The starting design is an antibody Fv that sits against a mostly helical patch of RNA polymerase from Candidatus Regiella insecticola, whose sequence here may cover just one domain. All the structures and binding effects that follow are computed, not measured.

Target sequence: MLQQAETWAAQYAQGVITTAKEEADDKLSNELARLVALKKVNPSIRDEEIITLQNNREQVLAHLNQASYRLDAIRLIVVTH

Starting design: VH: QVQLQESGAEVMKPGASVKISCKATGYSITDNAMEWVKQRPGHGLEWIGEIFAAQGETYYNEKFKGKATFTADTSSNTAYMQLSSLTSEDSAVYYCARDDEGFDYWGQGTTLTVSS VL: DIELTQSPATLSVTPGDSVSLSCRASQSIDKHLHWYQQKSHESPRLLIKYASKSESGIPSRFSGSGSGTDFTLSINSVETEDFGMYFCQQDLLRPLTFGGGTKLEIK

This is the structural model for those sequences.
């Protein structure tokens, strides 16, 4: 009962993290596409803005990956008891 | 129908300058950047740079700064590229292309031969 | 500068074969990669934009995939009119750059 509920909760949390990664990646990719499109008609948009957005995207994805590693560590602890 | 018509082939001597034209029909050159591309056998495609005719702004690949100069005449809907101080390394086919989510229309190419 | 590395340099195939051409970027360009075909003595022709979107009028046997640094152009059942050069190009950052090209030839 309790072990099965803990396993289900861990699987559910992993699903939430996976969905969050996909949504964040899609949203930041769409924003990048918007900036590139604006750059093609407004040359005052600078490459530094695109570089900054790419760096922010990498940081967001790295943080979500860290959450996934912490969840896997919790699963290992639960299973050994 | 969008079309880019380049000026004809040129044979030039070293040290001279040449001006290649790219006349657009079917759209206004103020709507999109105009791209310039060099192609030599064995060197593939090289981006020379671009001009935004509406703003009068130009951006050059560092390799071509001092070599290429872009201008545009919006009244004739024509973009130009001048190549200066010609050497044999400038012998190539030169393309103009419209940038609209990729280079969707290309000129027919201008063959430049630089020989003594 | 963002380098684009295309492989193989030459791909020899028989009409009817299905093939994949590779383009690798030196840093992430997300999906800001375009594919061009150039037949002998012709100007380049835009095939695929934004890694995977077919340009109008391009046969459905051409498809693109990939994101980030690894991109693929696929030709399903190559036809004799498909032989020529294929180039990838990125427009995320200046200078705009092209890959070195893949020659698709009959064998």
């Amino acid at each position: 009962m309790l072990q099965q509920a803990e396993t289900w909760a861990a699987q559910y949390a992993q699903g939430v993290i996976t969905t969050a990664k996909e949504e964040a990646d899609d949203k930041l990719s769409n924003e990048l596409a918007r900036l590139v499109a604006l750059k093609k008609v407004n040359p005052s948009i600078r490459d530094e803005e695109i570089i900054t957005l790419q760096n922010n995207r990498e940081q967001v994805l790295a943080h979500l990956n860290q959450a996934s590693y912490r969840l896997d560590a919790i699963r290992l602890i639960v299973v050994t008891h | 129908q969008v079309q880019l018509q380049e000026s004809g082939a040129e044979v030039m001597k070293p040290g001279a300058s040449v001006k290649i034209s790219c006349k657009a029909t079917g759209y206004s050159i103020t709507d999109n950047a105009m791209e310039w591309v060099k192609q030599r056998p064995g060197h593939g495609l090289e981006w020379i740079g671009e001009i935004f005719a509406a703003q009068g702004e130009t951006y050059y690949n560092e390799k071509f700064k001092g070599k290429a100069t872009f201008t545009a005449d919006t009244s004739s809907n024509t973009a130009y590229m001048q190549l200066s101080s010609l050497t044999s390394e400038d012998s190539a086919v030169y393309y103009c292309a419209r940038d609209d989510e990729g280079f969707d229309y290309w000129g027919q190419g201008t063959t430049l031969t630089v020989s003594s | 500068d963002i380098e684009l590395t295309q492989s193989p340099a030459t791909l020899s195939v028989t009409p009817g074969d299905s093939v994949s051409l590779s383009c690798r970027a030196s840093q992430s360009i997300d999906k800001h990669l375009h594919w061009y075909q150039q037949k002998s003595h012709e100007s380049p022709r835009l095939l695929i934009k934004y890694a995977s979107k077919s340009e109008s009028g391009i046969p459905s046997r051409f498809s693109g995939s990939g994101s980030g640094t690894d991109f693929t152009l696929s030709i399903n059942s190559v036809e004799t009119e498909d032989f020529g050069m294929y180039f990838c190009q990125q427009d995320l950052l200046r200078p705009l750059t092209f890959g070195g090209g893949t020659k698709l030839e009959i064998k």

Antibody residues are marked HC (heavy chain) or LC (light chain), and unmarked residues belong to the target. Numbering runs sequentially along each chain.

CDR-H2 gathers around Pro43 in a target loop, while HC Asp99 and LC Asp91 form salt bridges with Lys40. CDR-L1 lies across the helices, and CDR-L3 reaches Lys39, Asp47, Ile50 and Ile51.

The first step, LC Ser28 to Arg in CDR-L1, is predicted to strengthen binding. The backbone hydrogen bond to Gln54 stays, and the longer side chain forms a salt bridge with Asp25 and rests against Arg57 despite their like charges. Elsewhere, LC Arg94 gains a salt bridge with Asp47, while CDR-L1 gives up contacts with Ser29 and Leu32. The new charge pairs probably outweigh those costs. This design becomes the current lead.

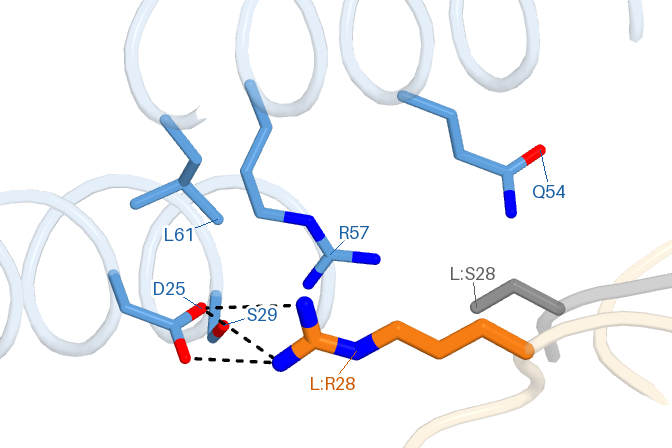
LC Ser28 to Arg, with the old side chain in gray, the new one in orange, and target Asp25, Ser29, Gln54, Arg57 and Leu61 in blue. These views use one predicted model apiece and draw its polar contacts as dashes; the text counts only contacts that most of the models share.

HC Asp100 to Gly, in CDR-H3, is predicted to be advantageous. The aspartate has no stable partner on the target, whereas the glycine backbone hydrogen-bonds to Lys40, and HC Phe52 now reaches Val41. Glycine's flexibility may let the loop turn its backbone toward the lysine. The mutation is carried forward.

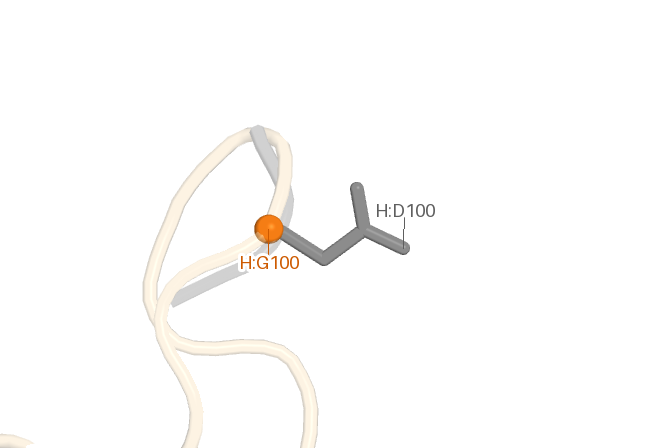
HC Asp100 to Gly, with no target residue near enough to be drawn.

Changing LC His32 to Asn in CDR-L1 is predicted to weaken binding. The histidine ring lies against Ala33 and Val36, but asparagine only grazes Val36, and LC Leu92 loses touch with Leu32. A small polar amide seems a poor cover for this nonpolar stretch of helix. Histidine stays.

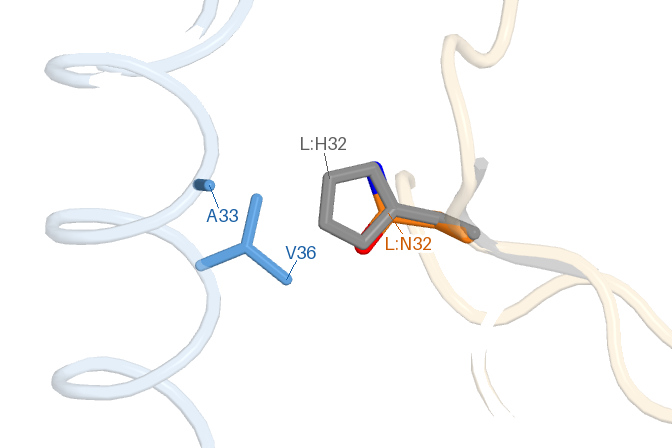
LC His32 to Asn, beside target Ala33 and Val36.

In CDR-L3, LC Asp91 to Glu is predicted to be tolerated, with no clear gain. Either acid forms the salt bridge with Lys40, so the site appears to accept the extra length. The contacts of HC Phe52 with Val41 and LC Leu92 with Leu32 disappear at little apparent cost. The current lead is unchanged.

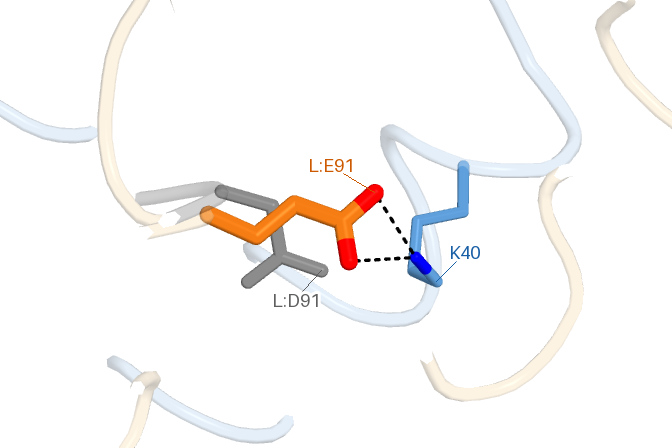
LC Asp91 to Glu, beside target Lys40.

LC Asp30 to Leu, in CDR-L1, is predicted to be severely damaging. The aspartate forms a salt bridge with Arg57, which an uncharged leucine cannot do. That loss is a plausible cause, but the variant cannot be placed reliably on the target, so its contacts are unknown. It is set aside.

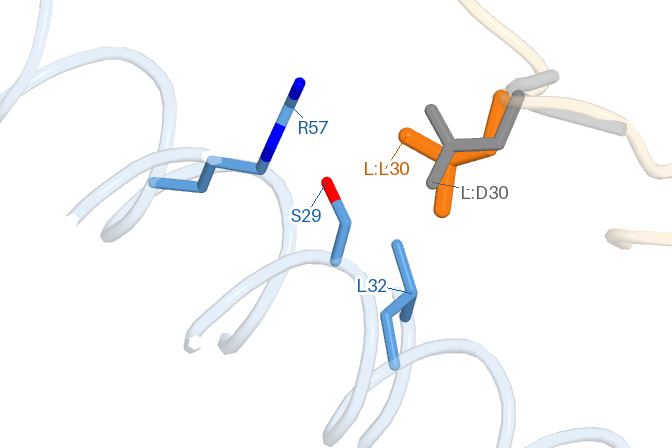
LC Asp30 to Leu, with target Ser29, Leu32 and Arg57.

The next step, LC Leu93 to Ile in CDR-L3, is predicted to weaken binding greatly. Both isomers sit against Asp47, Ile50 and Ile51, and only the contact between HC Phe52 and Val41 is lost, so the contacts do not explain a drop this large. Isoleucine branches closer to the backbone and might strain the loop. Leucine is retained.

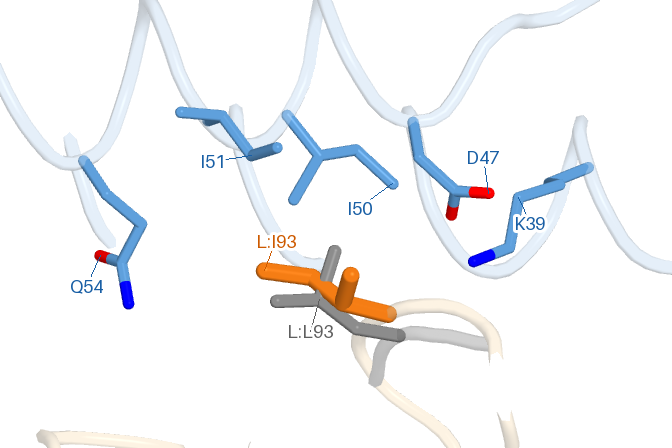
LC Leu93 to Ile, among target Lys39, Asp47, Ile50, Ile51 and Gln54.

Combining HC Phe52 to Tyr in CDR-H2 with LC Asp91 to Glu is predicted to be damaging. Phenylalanine touches Lys40, Val41 and Pro43, whereas tyrosine keeps only Pro43. The glutamate preserves the Lys40 salt bridge and is neutral when tried alone, which points to the tyrosine, whose hydroxyl may push the ring out of place. Neither mutation is kept.

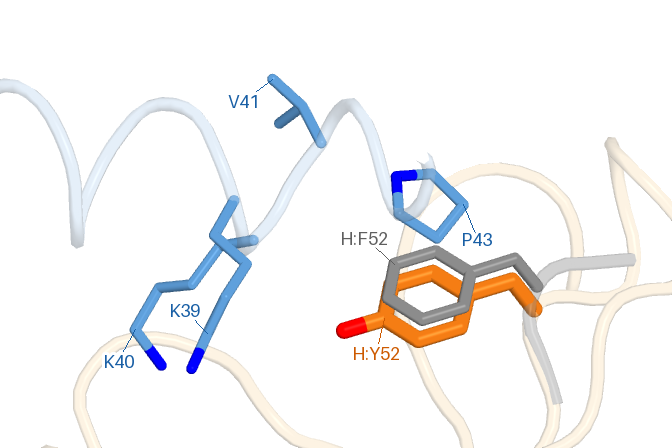
HC Phe52 to Tyr, with target Lys39, Lys40, Val41 and Pro43.

LC His32 to Tyr is predicted to weaken binding. The larger ring keeps Val36, reaches Leu32, and trades packing against Ala33 for a hydrogen bond to its backbone. However, HC Phe52 comes away from Lys40 and Val41, and LC Arg28 loses its salt bridge with Asp25. The added bulk may shift the whole Fv, buying local contacts at the expense of distant ones. The current lead stands.

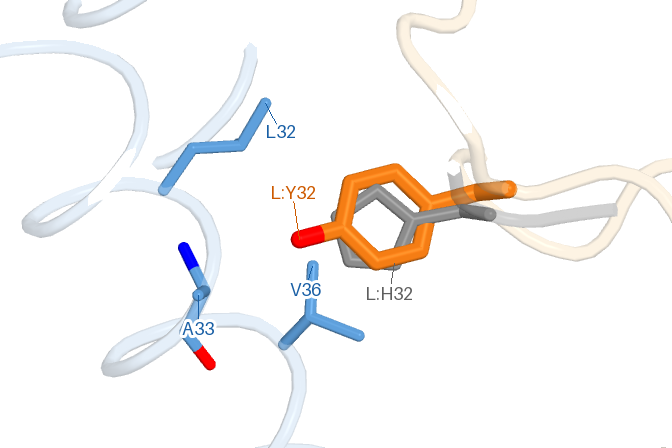
LC His32 to Tyr, beside target Leu32, Ala33 and Val36.

At the same position, LC His32 to Leu is predicted to be highly damaging. Leucine holds Val36 but not Ala33, and HC Gly100 loses its hydrogen bond to Lys40, although some packing is gained elsewhere. Hydrophobicity alone seems insufficient here, and the size and flat shape of histidine may be what fits. The mutation is dropped.

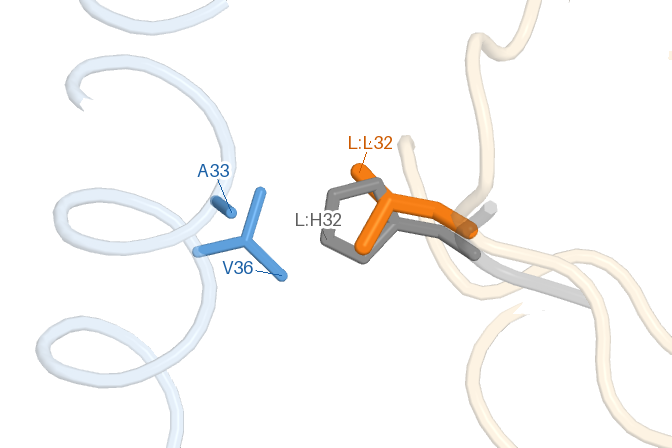
LC His32 to Leu, beside target Ala33 and Val36.

LC Arg94 to His, in CDR-L3, is predicted to leave binding about the same. Histidine keeps the packing and backbone hydrogen bond with Asp47, and replaces the salt bridge with a side-chain hydrogen bond. The close approach of like charges at Lys39 goes, but so does the backbone hydrogen bond from LC Leu92 to that lysine. Gains and losses may cancel, and the current lead keeps arginine.

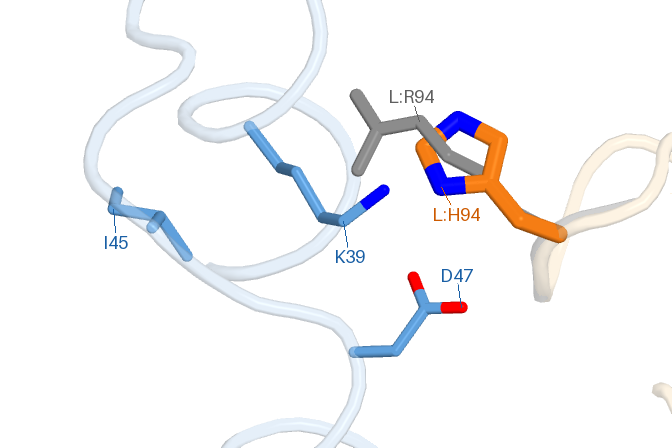
LC Arg94 to His, with target Lys39, Ile45 and Asp47.

Combining LC Asp91 to Glu with LC Leu96 to Tyr, both in CDR-L3, is predicted to strengthen binding. The Lys40 salt bridge persists, the tyrosine brushes Lys39 where leucine has no lasting contact, and LC Leu92 leaves Leu32. Since the glutamate alone is neutral, the tyrosine probably supplies the gain, by itself or together with the glutamate, though so light a contact does not show how. Both mutations enter the current lead.

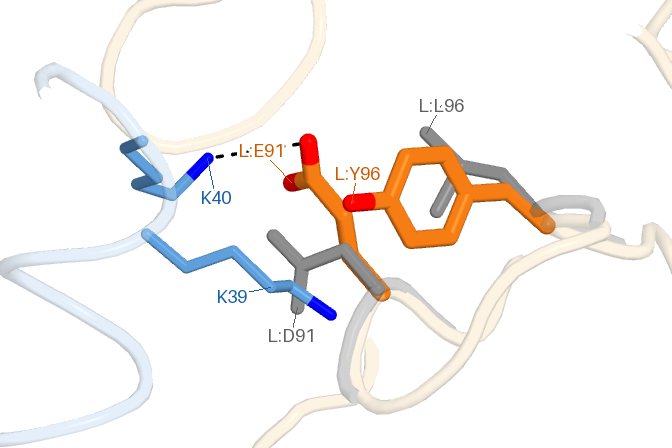
LC Asp91 to Glu and LC Leu96 to Tyr, with target Lys39 and Lys40.

In CDR-L1, LC Gln27 to Leu together with LC Arg28 to Trp is predicted to be damaging. LC position 27 only skims Gln54 either way. Tryptophan keeps the backbone hydrogen bond and spreads over Leu32, Gln54 and Arg57, but the Asp25 salt bridge is gone. LC Asp30 also swaps its salt bridge with Arg57 for contacts with Ser29. The new packing seems not to repay the lost charge pairs, although the effects of the two mutations cannot be separated. Both are discarded.

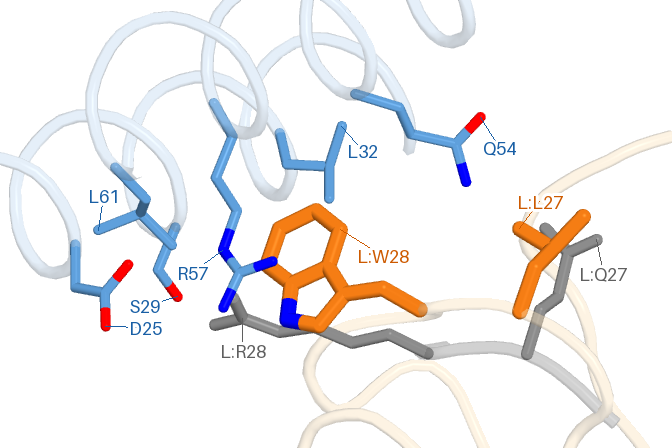
LC Gln27 to Leu and LC Arg28 to Trp, with target Asp25, Ser29, Leu32, Gln54, Arg57 and Leu61.

LC Tyr96 to Trp is predicted to weaken binding. Either ring makes only glancing contact with Lys39. With tryptophan, LC Leu92 regains Leu32 but loses its hydrogen bond to Lys39, and HC Phe52 lifts off Lys40 and Val41. The bulkier indole may crowd its neighbours, and tyrosine stays.

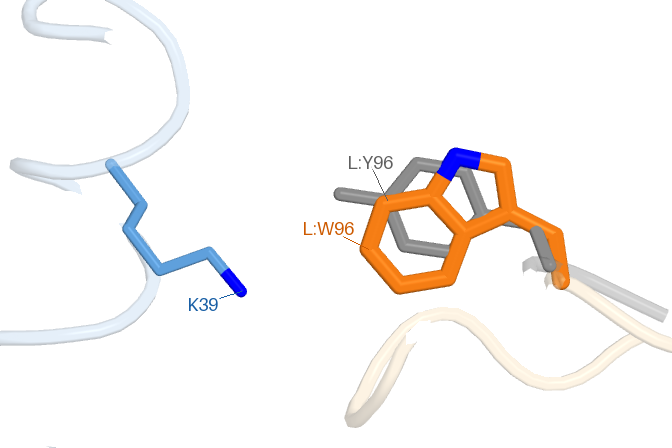
LC Tyr96 to Trp, beside target Lys39.

Pairing LC Asp30 to Gln with LC Arg94 to Phe is predicted to weaken binding sharply. The original residues form salt bridges with Arg57 and Asp47, respectively, and neither replacement is charged. Losing these pairings may be the cause, but there is no trustworthy model of the complex, and neither mutation can be singled out. The current lead is unchanged.

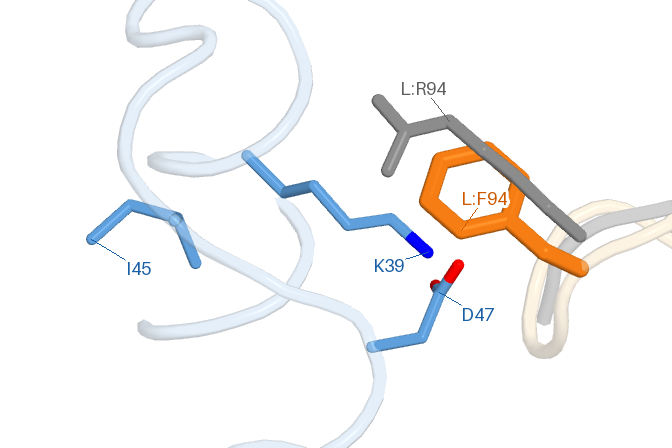
LC Arg94 to Phe, with the variant overlaid on the earlier design's pose near target Lys39, Ile45 and Asp47.

HC Asp99 to Phe, in CDR-H3, is predicted to be tolerated, with little net change. The salt bridge with Lys40 gives way to packing against it, and LC Tyr50 gains a hydrogen bond to the same residue. Lysine's long hydrocarbon stem can support a ring, and LC Glu91 presumably still satisfies its charge. The mutation is not carried forward.

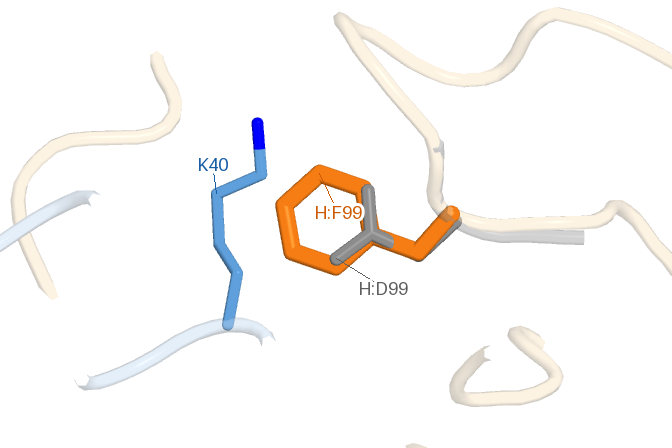
HC Asp99 to Phe, beside target Lys40.

LC Glu91 to Tyr is predicted to be damaging. Here too a salt bridge with Lys40 becomes packing, while LC Tyr96 gains a hydrogen bond to Lys39 and HC Phe52 loses Val41. Comparison with the previous step suggests that LC position 91 is the more important acidic partner for Lys40. Glutamate is retained.

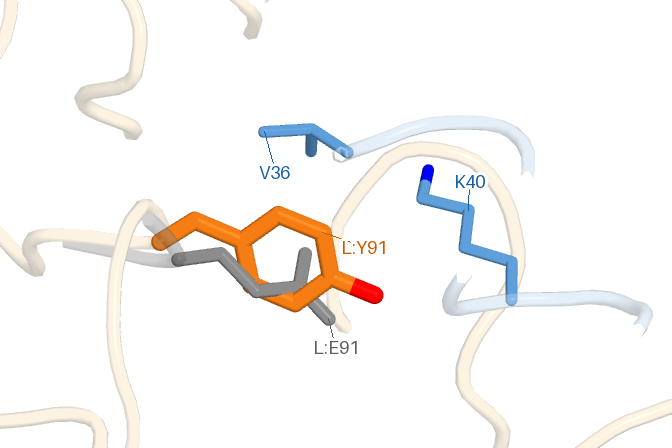
LC Glu91 to Tyr, with target Val36 and Lys40.

The best design overall carries HC Asp100 to Gly, LC Ser28 to Arg, LC Asp91 to Glu and LC Leu96 to Tyr. It is predicted to bind far better than the starting design, with moderate confidence in the modelled interface.

Final design: VH: QVQLQESGAEVMKPGASVKISCKATGYSITDNAMEWVKQRPGHGLEWIGEIFAAQGETYYNEKFKGKATFTADTSSNTAYMQLSSLTSEDSAVYYCARDGEGFDYWGQGTTLTVSS VL: DIELTQSPATLSVTPGDSVSLSCRASQRIDKHLHWYQQKSHESPRLLIKYASKSESGIPSRFSGSGSGTDFTLSINSVETEDFGMYFCQQELLRPYTFGGGTKLEIK

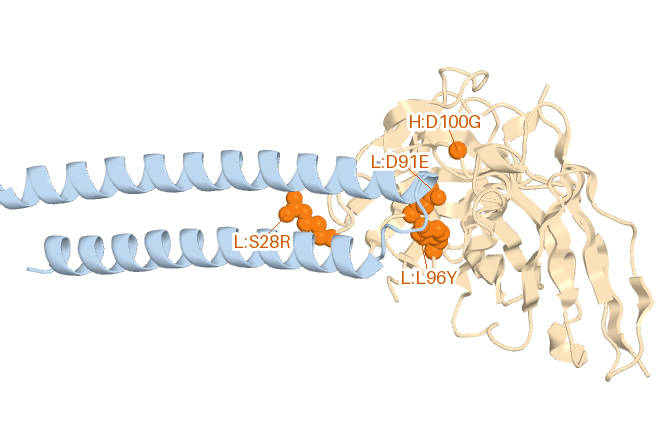
The final complex, with the target in pale blue, the antibody in pale orange, and side chains that differ from the start as orange spheres.

Against this target, the predictions favor matched charges around closely fitted packing. The preferred pairings are LC Arg28 with Asp25, LC Asp30 with Arg57, and an acid at LC position 91 with Lys40, which also meets the backbone of HC Gly100. Packing is best served by LC His32 on Ala33 and Val36, LC Leu93 on Asp47, Ile50 and Ile51, and HC Phe52 on Lys40, Val41 and Pro43. Tyrosine is favored at LC position 96 alongside LC Glu91. There is some freedom at HC position 99, which accepts Phe, and at LC position 94, which accepts His.

The predictions argue against removing the acid at LC position 30 or 91, and against enlarging the rings at HC position 52 or LC positions 32 and 96. They also disfavor Asn or Leu at LC position 32 and Ile at LC position 93, where the exact shape of the side chain appears to matter.